The target is a KDO2-lipid IV(A) lauroyltransferase from Actinomycetes.

Target sequence: MSRRDALVTAAFRLGWRLTRAVPEPVAVAATERIADRVAARGGPRVDQLRRNLSLARPGAGEAELEVLVRAGLRSYARYWLDVFRLPSWPRARLVGTVHLDDGEDLRAALASGRGAIAFLGHLGNWDHAGAWSSLALTPIVTVAERLRPETVYEEFLAFRRSLGMEVLPLGDPATFPTLLRRLRGGAFVPLLADRDLSATGVEVDFLGERVRMAAGPAALAIATGAPLFPIGLHHEVRDGTRVLVLTVRPQVPVPARREGESAREHRRRATAELTQACADGLAAAVRAHPEEWHVLQPLSTADLPLRARG

Starting binder, a 71-residue minibinder with three helices: FDYDSFDYDSDDAEDIVYQMIQELLNDDDSDDSFEEKLKKLRVIHKFFEKLAEDDDDYGHYWFFFTIIFAF

A model of the two together, with the target as the first chain:
């Protein structure tokens, strides 16, 4: 572990301690005031968030967009606060503060042993959703990008594994074959797929732009026949309690192979069509609750810088 | 220690910030006043804010460093 990695690890440990040392209402209030100050100060990451959120509200004036940016930063700050405090939440809270809306077909797919794939965006709190699923719906099999430093990554993994989640590393050649086997065994596989700049990313139309999204959900659906559901995440108040709402959108069907189409041609076309349909479902979720869409990185292919090597 | 004159670009800045973090993590053993702890937190905050802006490897933690240490 490098000296810089040791320093960053120590900072995360201090952050974990500080976020847990104060009562939650105080931590939330402080976090919101800090997010407001970050929004007012600006900077490249705030400018990027503004750009991304303007796609969800294309007619917004400057003042309206700044209100949205402030709400988005508050939402993203709350996400981090909750992730750090999530291991200390009682299991009754983890379960009781999540609602699954329109989940009948998803539940039926899981109960029948067909498995299911969820196409997720970086919306709301996907860590809370995963914890809820493992405790109240079904244990999940998912993918996570390795974080630097490794010690921070391993601490996030330890909590997820304590709930019975299987977390596979992004980019490992064994990951996709493992997901296939788990899905064929009836597993639930939620995947964050709204941004993929790799060579295997699929270009789609999203919020009026050309963007790249992950091919994995579509590839799994084609290979296994497991149902593919776009799922939106947002928070709202129900009966005086702030809850996470998972809104399950209709299953996206795998297009049938056309007469004269090779298996490879079908796979390519079906991947593109499934990913576009998932992107359309995700766009609806983002437009409904744009402040909860936590993407501070470039999204549109037109806005992506060409990265020089190293 | 003169927190107001801290050189965030010095060769030993990382080591000094690391020590400040360790002193705060071991608070039960510390003689630091509340005011001195706040000064350490402000130095830590500024250091990581700058690190997140200057180093792409840690830029994705930008918001975490800005939020957590701005208390």
């Amino acid at each position: 572990m490098s000296r810089r990695d040791a320093l960053v690890t120590a900072a995360f440990r201090l952050g974990w301690r500080l976020t847990r040392a104060v009562p939650e209402p105080v931590a939330v209030a402080a976090t919101e005031r800090i997010a407001d100050r970050v929004a007012a100060r600006g900077g490249p990451r705030v400018d990027q968030l503004r750009r991304n959120l303007s796609l969800a509200r294309p007619g917004a004036g400057e003042a309206e967009l700044e209100v949205l940016v402030r709400a988005g930063l508050r939402s993203y700050a709350r996400y981090w606060l909750d992730v750090f405090r999530l291991p200390s939440w009682p299991r009754a809270r983890l379960v009781g503060t999540v609602h699954l809306d329109d989940g009948e077909d998803l539940r039926a797919a899981l109960a029948s042993g067909r498995g299911a794939i969820a196409f997720l965006g970086h919306l709301g709190n996907w860590d809370h959703a995963g914890a809820w699923s493992s405790l109240a719906l079904t244990p999940i099999v998912t993918v996570a990008e390795r974080l630097r430093p490794e010690t921070v990554y391993e601490e996030f993994l330890a909590f997820r594994r304590s709930l019975g989640m299987e977390v596979l590393p992004l980019g490992d050649p064994a990951t996709f074959p493992t997901l296939l086997r788990r899905l064929r065994g009836g597993a639930f596989v939620p995947l964050l797929a709204d941004r993929d700049l790799s060579a295997t990313g699929v270009e789609v139309d999203f919020l009026g732009e050309r963007v790249r999204m992950a091919a994995g959900p579509a590839a799994l659906a084609i290979a296994t026949g497991a149902p593919l559901f776009p799922i939106g995440l947002h928070h709202e108040v129900r009966d005086g309690t702030r809850v996470l709402v998972l809104t399950v959108r209709p299953q996206v069907p795998v297009p049938a192979r056309r007469e004269g189409e090779s298996a490879r041609e079908h796979r390519r076309r079906a991947t593109a069509e499934l990913t576009q349909a998932c992107a359309d479902g995700l766009a609806a979720a983002v437009r409904a609750h744009p402040e909860e869409w936590h993407v501070l990185q470039p999204l549109s292919t037109a806005d992506l810088p060409l990265r020089a090597r190293g | 220690f003169d927190y107001d004159s801290f050189d965030y670009d010095s060769d030993d800045a990382e080591d000094i910030v690391y020590q400040m973090i360790q002193e705060l993590l071991n608070d039960d053993d510390s003689d630091d006043s509340f005011e001195e702890k706040l000064k350490k937190l402000r130095v830590i905050h500024k250091f990581f804010e700058k690190l997140a802006e200057d180093d792409d490897d840690y830029g994705h933690y930008w918001f975490f460093f800005t939020i957590i240490f701005a208390f």

The site on the target is mostly helical and hydrophobic. Leu7, Val8, Ala11, Phe12 and Leu14 line its N-terminal helix, while Tyr76, Trp80 and Phe84 supply aromatic surface. Arginines, including Arg3, Arg4, Arg45 and Arg148, add positive charge. All structures and binding changes described here are computed, with nothing measured in the lab.

## Round 1: L51N/Y58L

Binder Leu51 and Tyr58 both lean on target Arg4, and the tyrosine also touches Val8 and hydrogen-bonds to Asp5. The pair of mutations is predicted to be neutral and is set aside. Leu58 keeps only Arg4 and Asn51 disengages, but a new salt bridge from binder Asp57 to Arg4 may compensate.

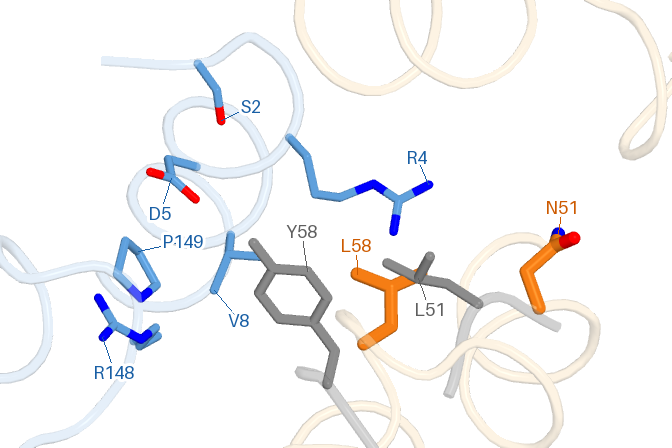
L51N/Y58L, with old side chains gray, new ones orange, and target residues including Arg4, Asp5 and Val8 blue. The close-ups each come from a single predicted structure, whose polar contacts are dashed; the text goes by what most predictions agree on, which may be fewer bonds.

## Round 2: L51R/Y58W

The same two neighbours of target Arg4 now become larger. The modelled interaction hardly changes, so the starting design stays. Trp58 rests against target Arg4 and Leu7, while Arg51 finds no lasting partner. Neither original side chain appears essential.

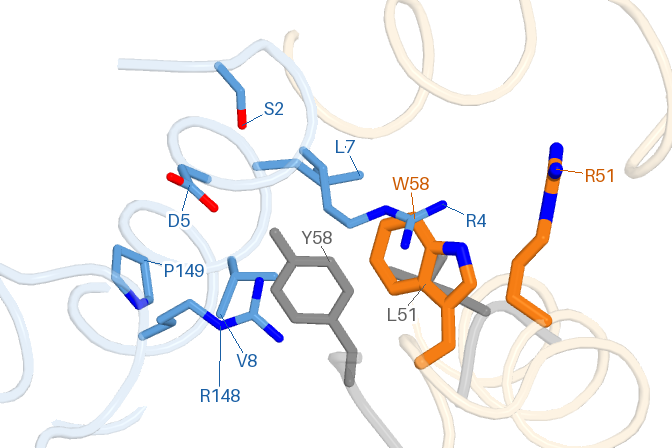
L51R/Y58W near target Arg4, Asp5, Leu7 and Val8.

## Round 3: L41R/I44V

In binder helix 2, Leu41 grazes target Leu14 and Leu18, and Ile44 grazes Leu14. The prediction is neutral, and neither mutation is kept. Arg41 just reaches Leu18 and Val44 loses touch, suggesting that the original contacts contribute little.

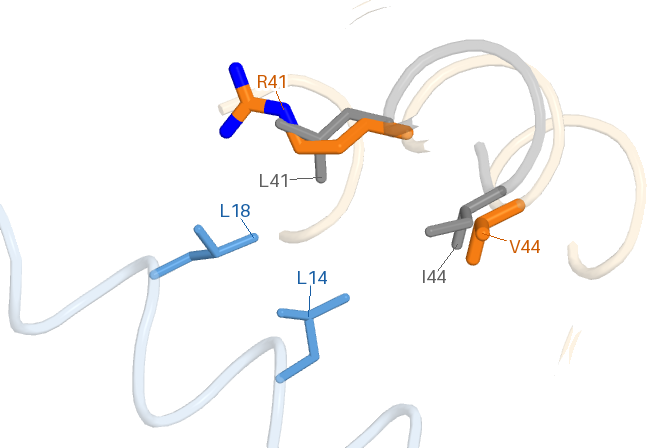
L41R/I44V beside target Leu14 and Leu18.

## Round 4: V17L/L41Y

Binder Val17, in helix 1, sits against target Leu7, while Leu41 lies at the interface's edge. Modelled binding stays level, and the pair is dropped. Leu17 retains Leu7 and Tyr41 settles onto target Leu14 and Leu18, a gain perhaps offset by binder Ala70 leaving target Ile34.

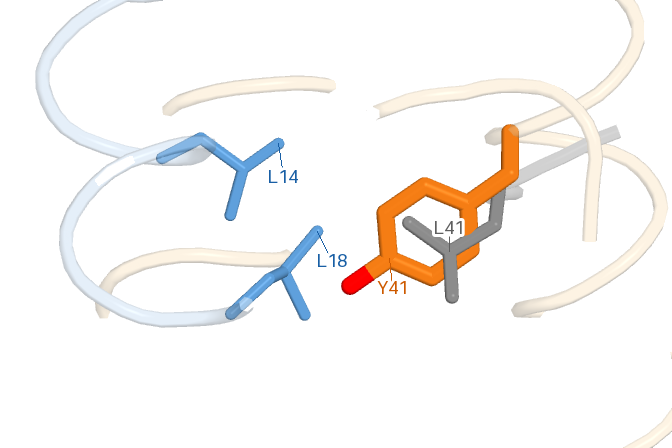
L41Y with target Leu14 and Leu18.

## Round 5: V17I/A52G

Binder Val17, on target Leu7, gains a carbon, and Ala52, which brushes target Arg45, loses one. This is predicted to be neutral and is not retained. Ile17 still meets Leu7, and Gly52 makes a backbone hydrogen bond to Arg45. Position 17 seems to accept several branched hydrophobic residues.

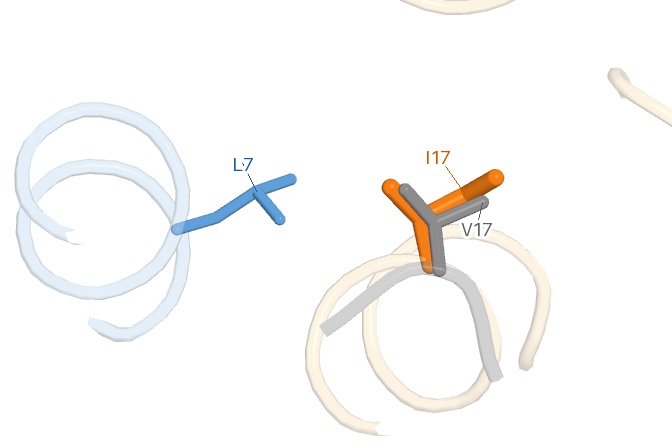
V17I next to target Leu7.

## Round 6: D15N/L24M

Binder Asp15 forms a salt bridge with target Arg3, and Leu24 contacts target Leu14. The computed interaction is about the same, leaving the start in place. Met24 preserves the hydrophobic contact, while uncharged Asn15 only skims Arg3, so this salt bridge is probably dispensable.

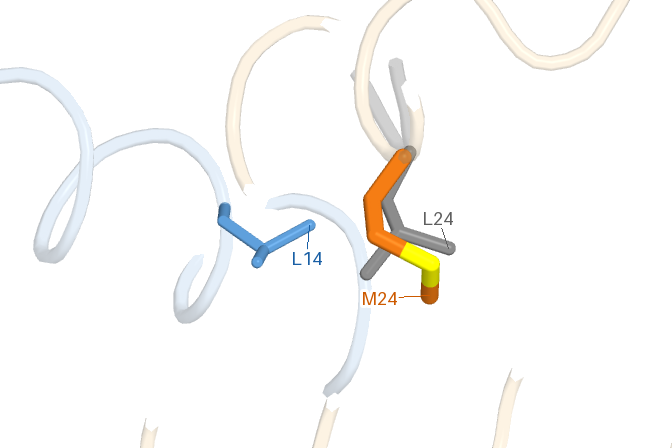
L24M next to target Leu14.

## Round 7: T66I/F69Y

In binder helix 3, Thr66 lightly touches target Ile34 and Val38, and Phe69 covers target Ala11, Leu14 and Leu18. The predicted effect is neutral, and both are discarded. Ile66 remains peripheral. Tyr69 hydrogen-bonds to the target backbone at Ala11 and Gly15, which may only repay the cost of burying its hydroxyl and leaving Leu18.

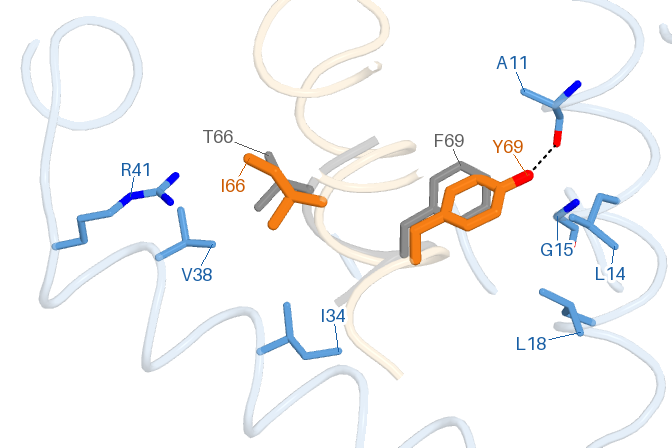
T66I/F69Y among target Ala11, Leu14, Gly15, Leu18, Ile34 and Val38.

## Round 8: F34D/H60D

Binder Phe34 has no persistent target contact, and the loop residue His60 grazes target Arg45 and Tyr76. The modelled interaction is essentially unchanged, so neither mutation stays. Asp34 has no partner and Asp60 merely brushes target Gln297. Unpaired negative charge apparently adds little, even at this basic site.

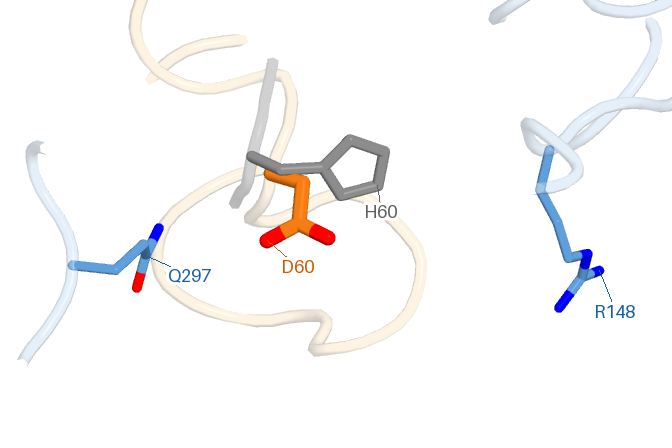
H60D with target Arg148 and Gln297.

## Round 9: L25T/A70G

Binder Leu25 lies against target Arg13 and Leu14, with a backbone hydrogen bond to Arg17, and Ala70 touches target Ile34. The modelled interaction gets stronger, making this the best design so far. Thr25 keeps only glancing contacts, while Gly70 forms a backbone hydrogen bond to target Arg37. Glycine's flexibility may permit that bond, although neither mutation is tested alone.

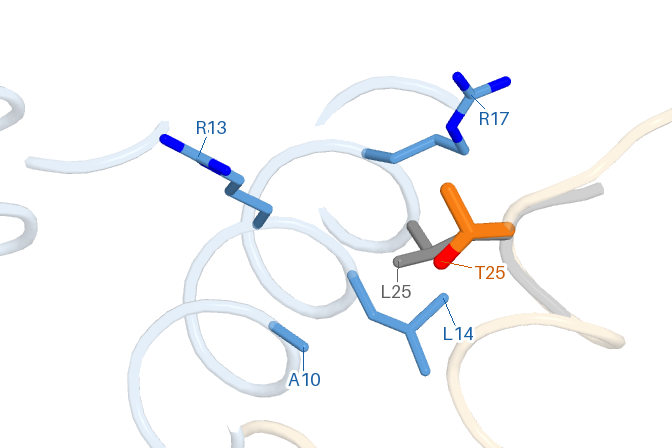
L25T near target Arg13, Leu14 and Arg17.

## Round 10: F47R/L51H

Binder Phe47 rests on target Leu7, and Leu51 on target Arg4. The pair is predicted to be strongly deleterious and is rejected. The binder can no longer be placed reliably, so its contacts cannot be read. Since position 51 tolerates other polar residues, suspicion falls on replacing the hydrophobic Phe47 with a positive charge near target arginines, though His51 may contribute.

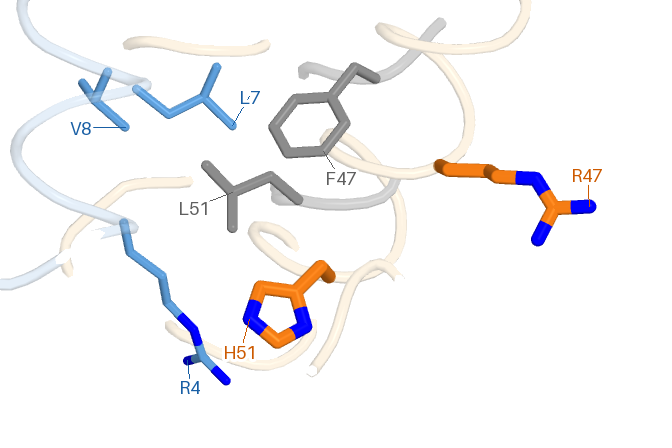
F47R/L51H with target Arg4, Leu7 and Val8.

## Round 11: E53K/F64G

Binder Glu53 makes no stable contact, whereas Phe64 nestles among target Phe12, Trp80 and Phe84. The modelled interaction weakens, and the pair is dropped. Lys53 stays free and Gly64 scarcely reaches Trp80 and Phe84. Neighbouring binder residues pick up contacts, but probably cannot replace the missing ring; the charge reversal could also matter.

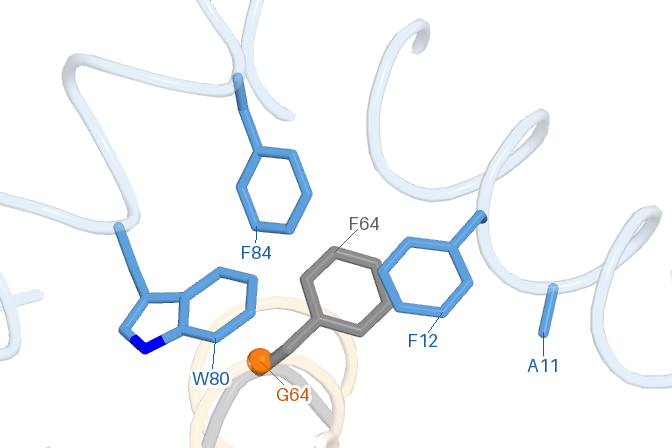
F64G amid target Ala11, Phe12, Trp80 and Phe84.

## Round 12: F63I/F71L

Binder Phe63 contacts target Val38, Leu73, Tyr76 and Ala77, and the terminal Phe71 lies on target Ala30 and Ile34. Together the mutations are predicted to be beneficial, and both join the best design so far. Ile63 meets Tyr76, Ala77 and Trp80, while Leu71 only grazes Ile34. Binder Tyr61 now reaches target Trp80, and binder Trp62 reaches target Tyr76, so the smaller side chains may let this segment seat better.

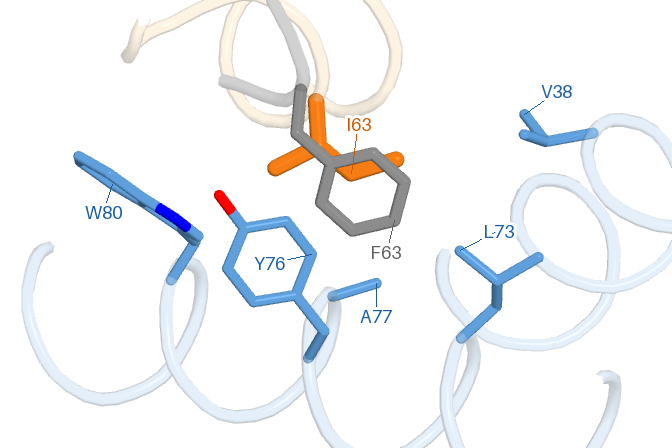
F63I with target Val38, Leu73, Tyr76, Ala77 and Trp80.

## Round 13: D11E/M20L

In binder helix 1, Asp11 just brushes target Arg3 and Met20 has no regular partner. Predicted binding holds steady, and the pair is not kept. Neither new side chain engages the target, as seems reasonable for conservative changes outside the main interface.

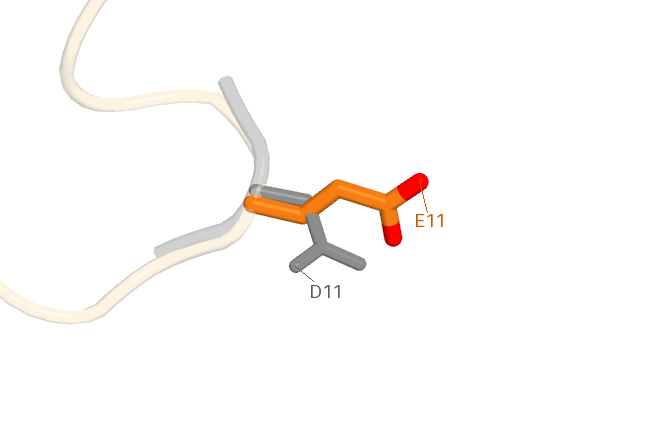
D11E, with no target residue close enough to draw.

## Round 14: M20L/I44T

The mutation at the noncontacting binder Met20 returns, now with one at Ile44, which skims target Leu14. The modelled interaction strengthens, and this becomes the best design so far. Neither new residue holds a target contact, so direct contacts do not explain the gain. Elsewhere, binder Glu14 gains a salt bridge to target Arg3, and binder Asp55 loses one to Arg4. Comparison with round 13 points toward Thr44, alone or together with Leu20.

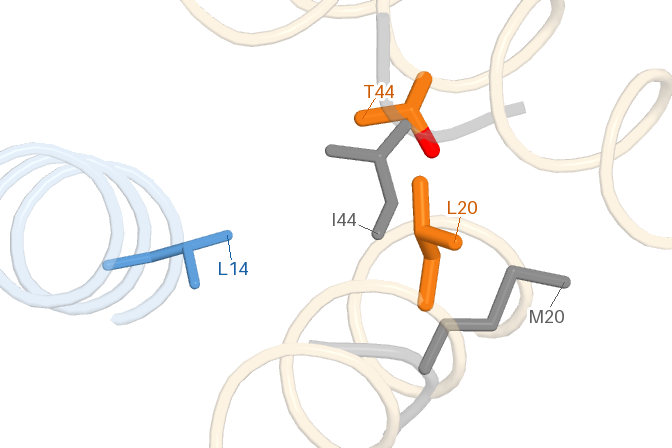
M20L/I44T with target Leu14.

## Round 15: Y61E/W62F

Binder Tyr61 touches target Val8, Phe12, Trp80 and Arg148, and hydrogen-bonds to the Arg148 backbone. Its neighbour Trp62 lies against target Val38, Arg45, Tyr76 and Leu296. The modelled interaction gets much weaker, and the mutations are rejected. The binder shifts, leaving Glu61 hardly touching Arg148 and Phe62 on Val8. The original aromatic pair probably anchors the binder, though their separate contributions are unresolved.

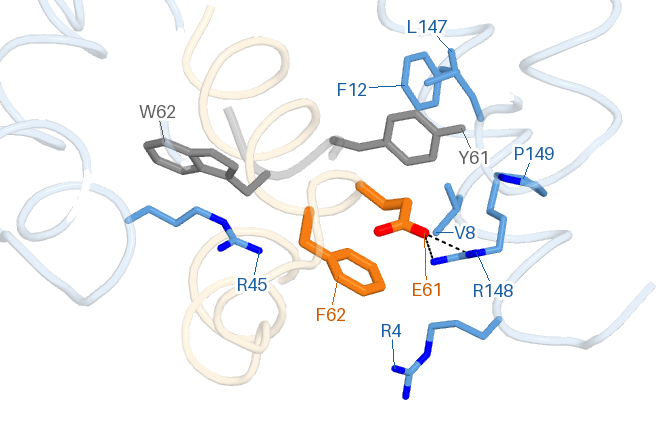
Y61E/W62F near target Val8, Phe12, Arg45 and Arg148.

## Round 16: I21L/F64Y

Binder Ile21 covers target Ala10 and Ala11, while Phe64 contacts target Ala11, Phe12, Trp80 and Phe84. This combination is predicted to be deleterious and is discarded. Leu21 trades Ala11 for Leu7. Tyr64 loses Trp80 and hydrogen-bonds to the target backbone at Ala11, Phe12 and Gly15. Those bonds may not repay burial of a hydroxyl, though Leu21 could share the blame.

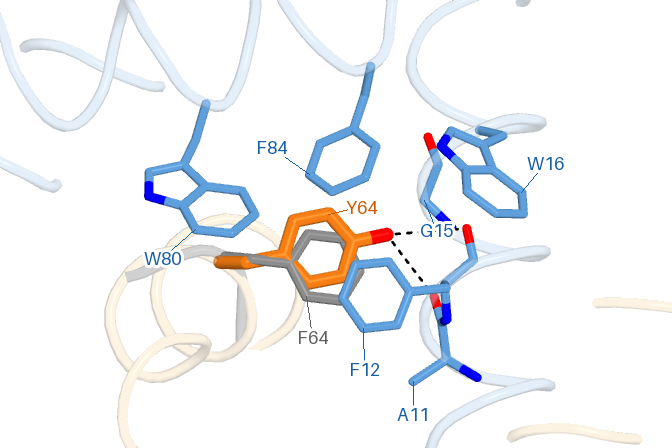
F64Y among target Ala11, Phe12, Gly15, Trp80 and Phe84.

## Round 17: F64W/I67M

Binder Phe64 occupies the target's aromatic cluster, and Ile67 touches target Thr31 and Ala77. The prediction is neutral, so the best design so far stands. Trp64 keeps target Phe12, Trp80 and Phe84 and extends to Gly15 and Thr19, while Met67 meets target Ala77 and Leu81. The pocket apparently accommodates a larger ring without clear reward.

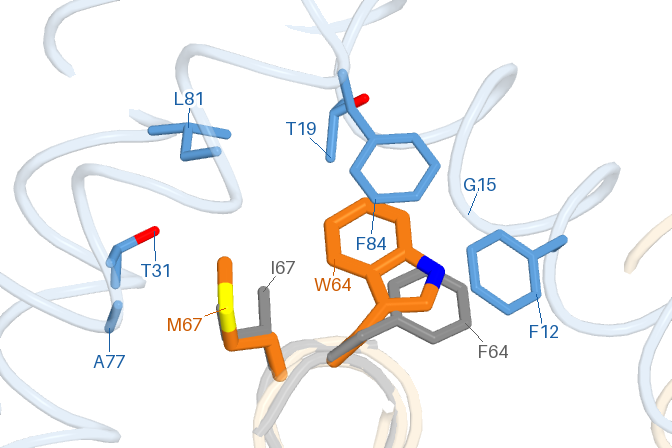
F64W/I67M with target Phe12, Thr19, Thr31, Ala77, Leu81 and Phe84.

## The resulting design

The overall best design comes from round 14 and carries M20L/L25T/I44T/F63I/A70G/F71L. Its modelled interaction is far stronger than that of the start, and its interface is predicted with confidence.

Final sequence: FDYDSFDYDSDDAEDIVYQLIQELTNDDDSDDSFEEKLKKLRVTHKFFEKLAEDDDDYGHYWIFFTIIFGL

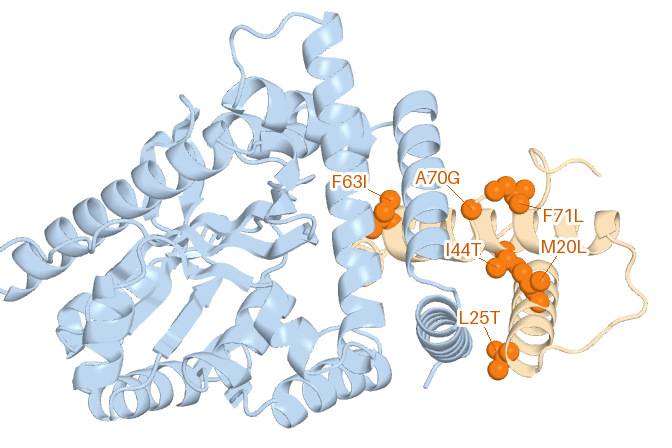
The final complex, with the target pale blue, the binder pale orange, and side chains that differ from the start as orange spheres.

The predictions favor a hydrophobic anchor in and just before binder helix 3: aromatic Tyr61 and Trp62, a compact branched residue at 63, and phenylalanine or tryptophan at 64 against target Phe12, Trp80 and Phe84. Binder Val17, Ile21, Phe47, Phe48 and Phe69 provide nonpolar cover for the target's N-terminal helix. Binder Glu14, Glu49 and Asp57 pair with surrounding arginines, although an individual salt bridge can be expendable.

Smaller residues at binder positions 25, 44, 70 and 71 accompany the predicted gains, whereas extra contacts or hydrogen bonds often bring none. With the caution that every mutation has been tried in a pair, the predictions argue against charge at 47 or 61, disturbing the Tyr61 and Trp62 pair, and glycine or tyrosine at 64.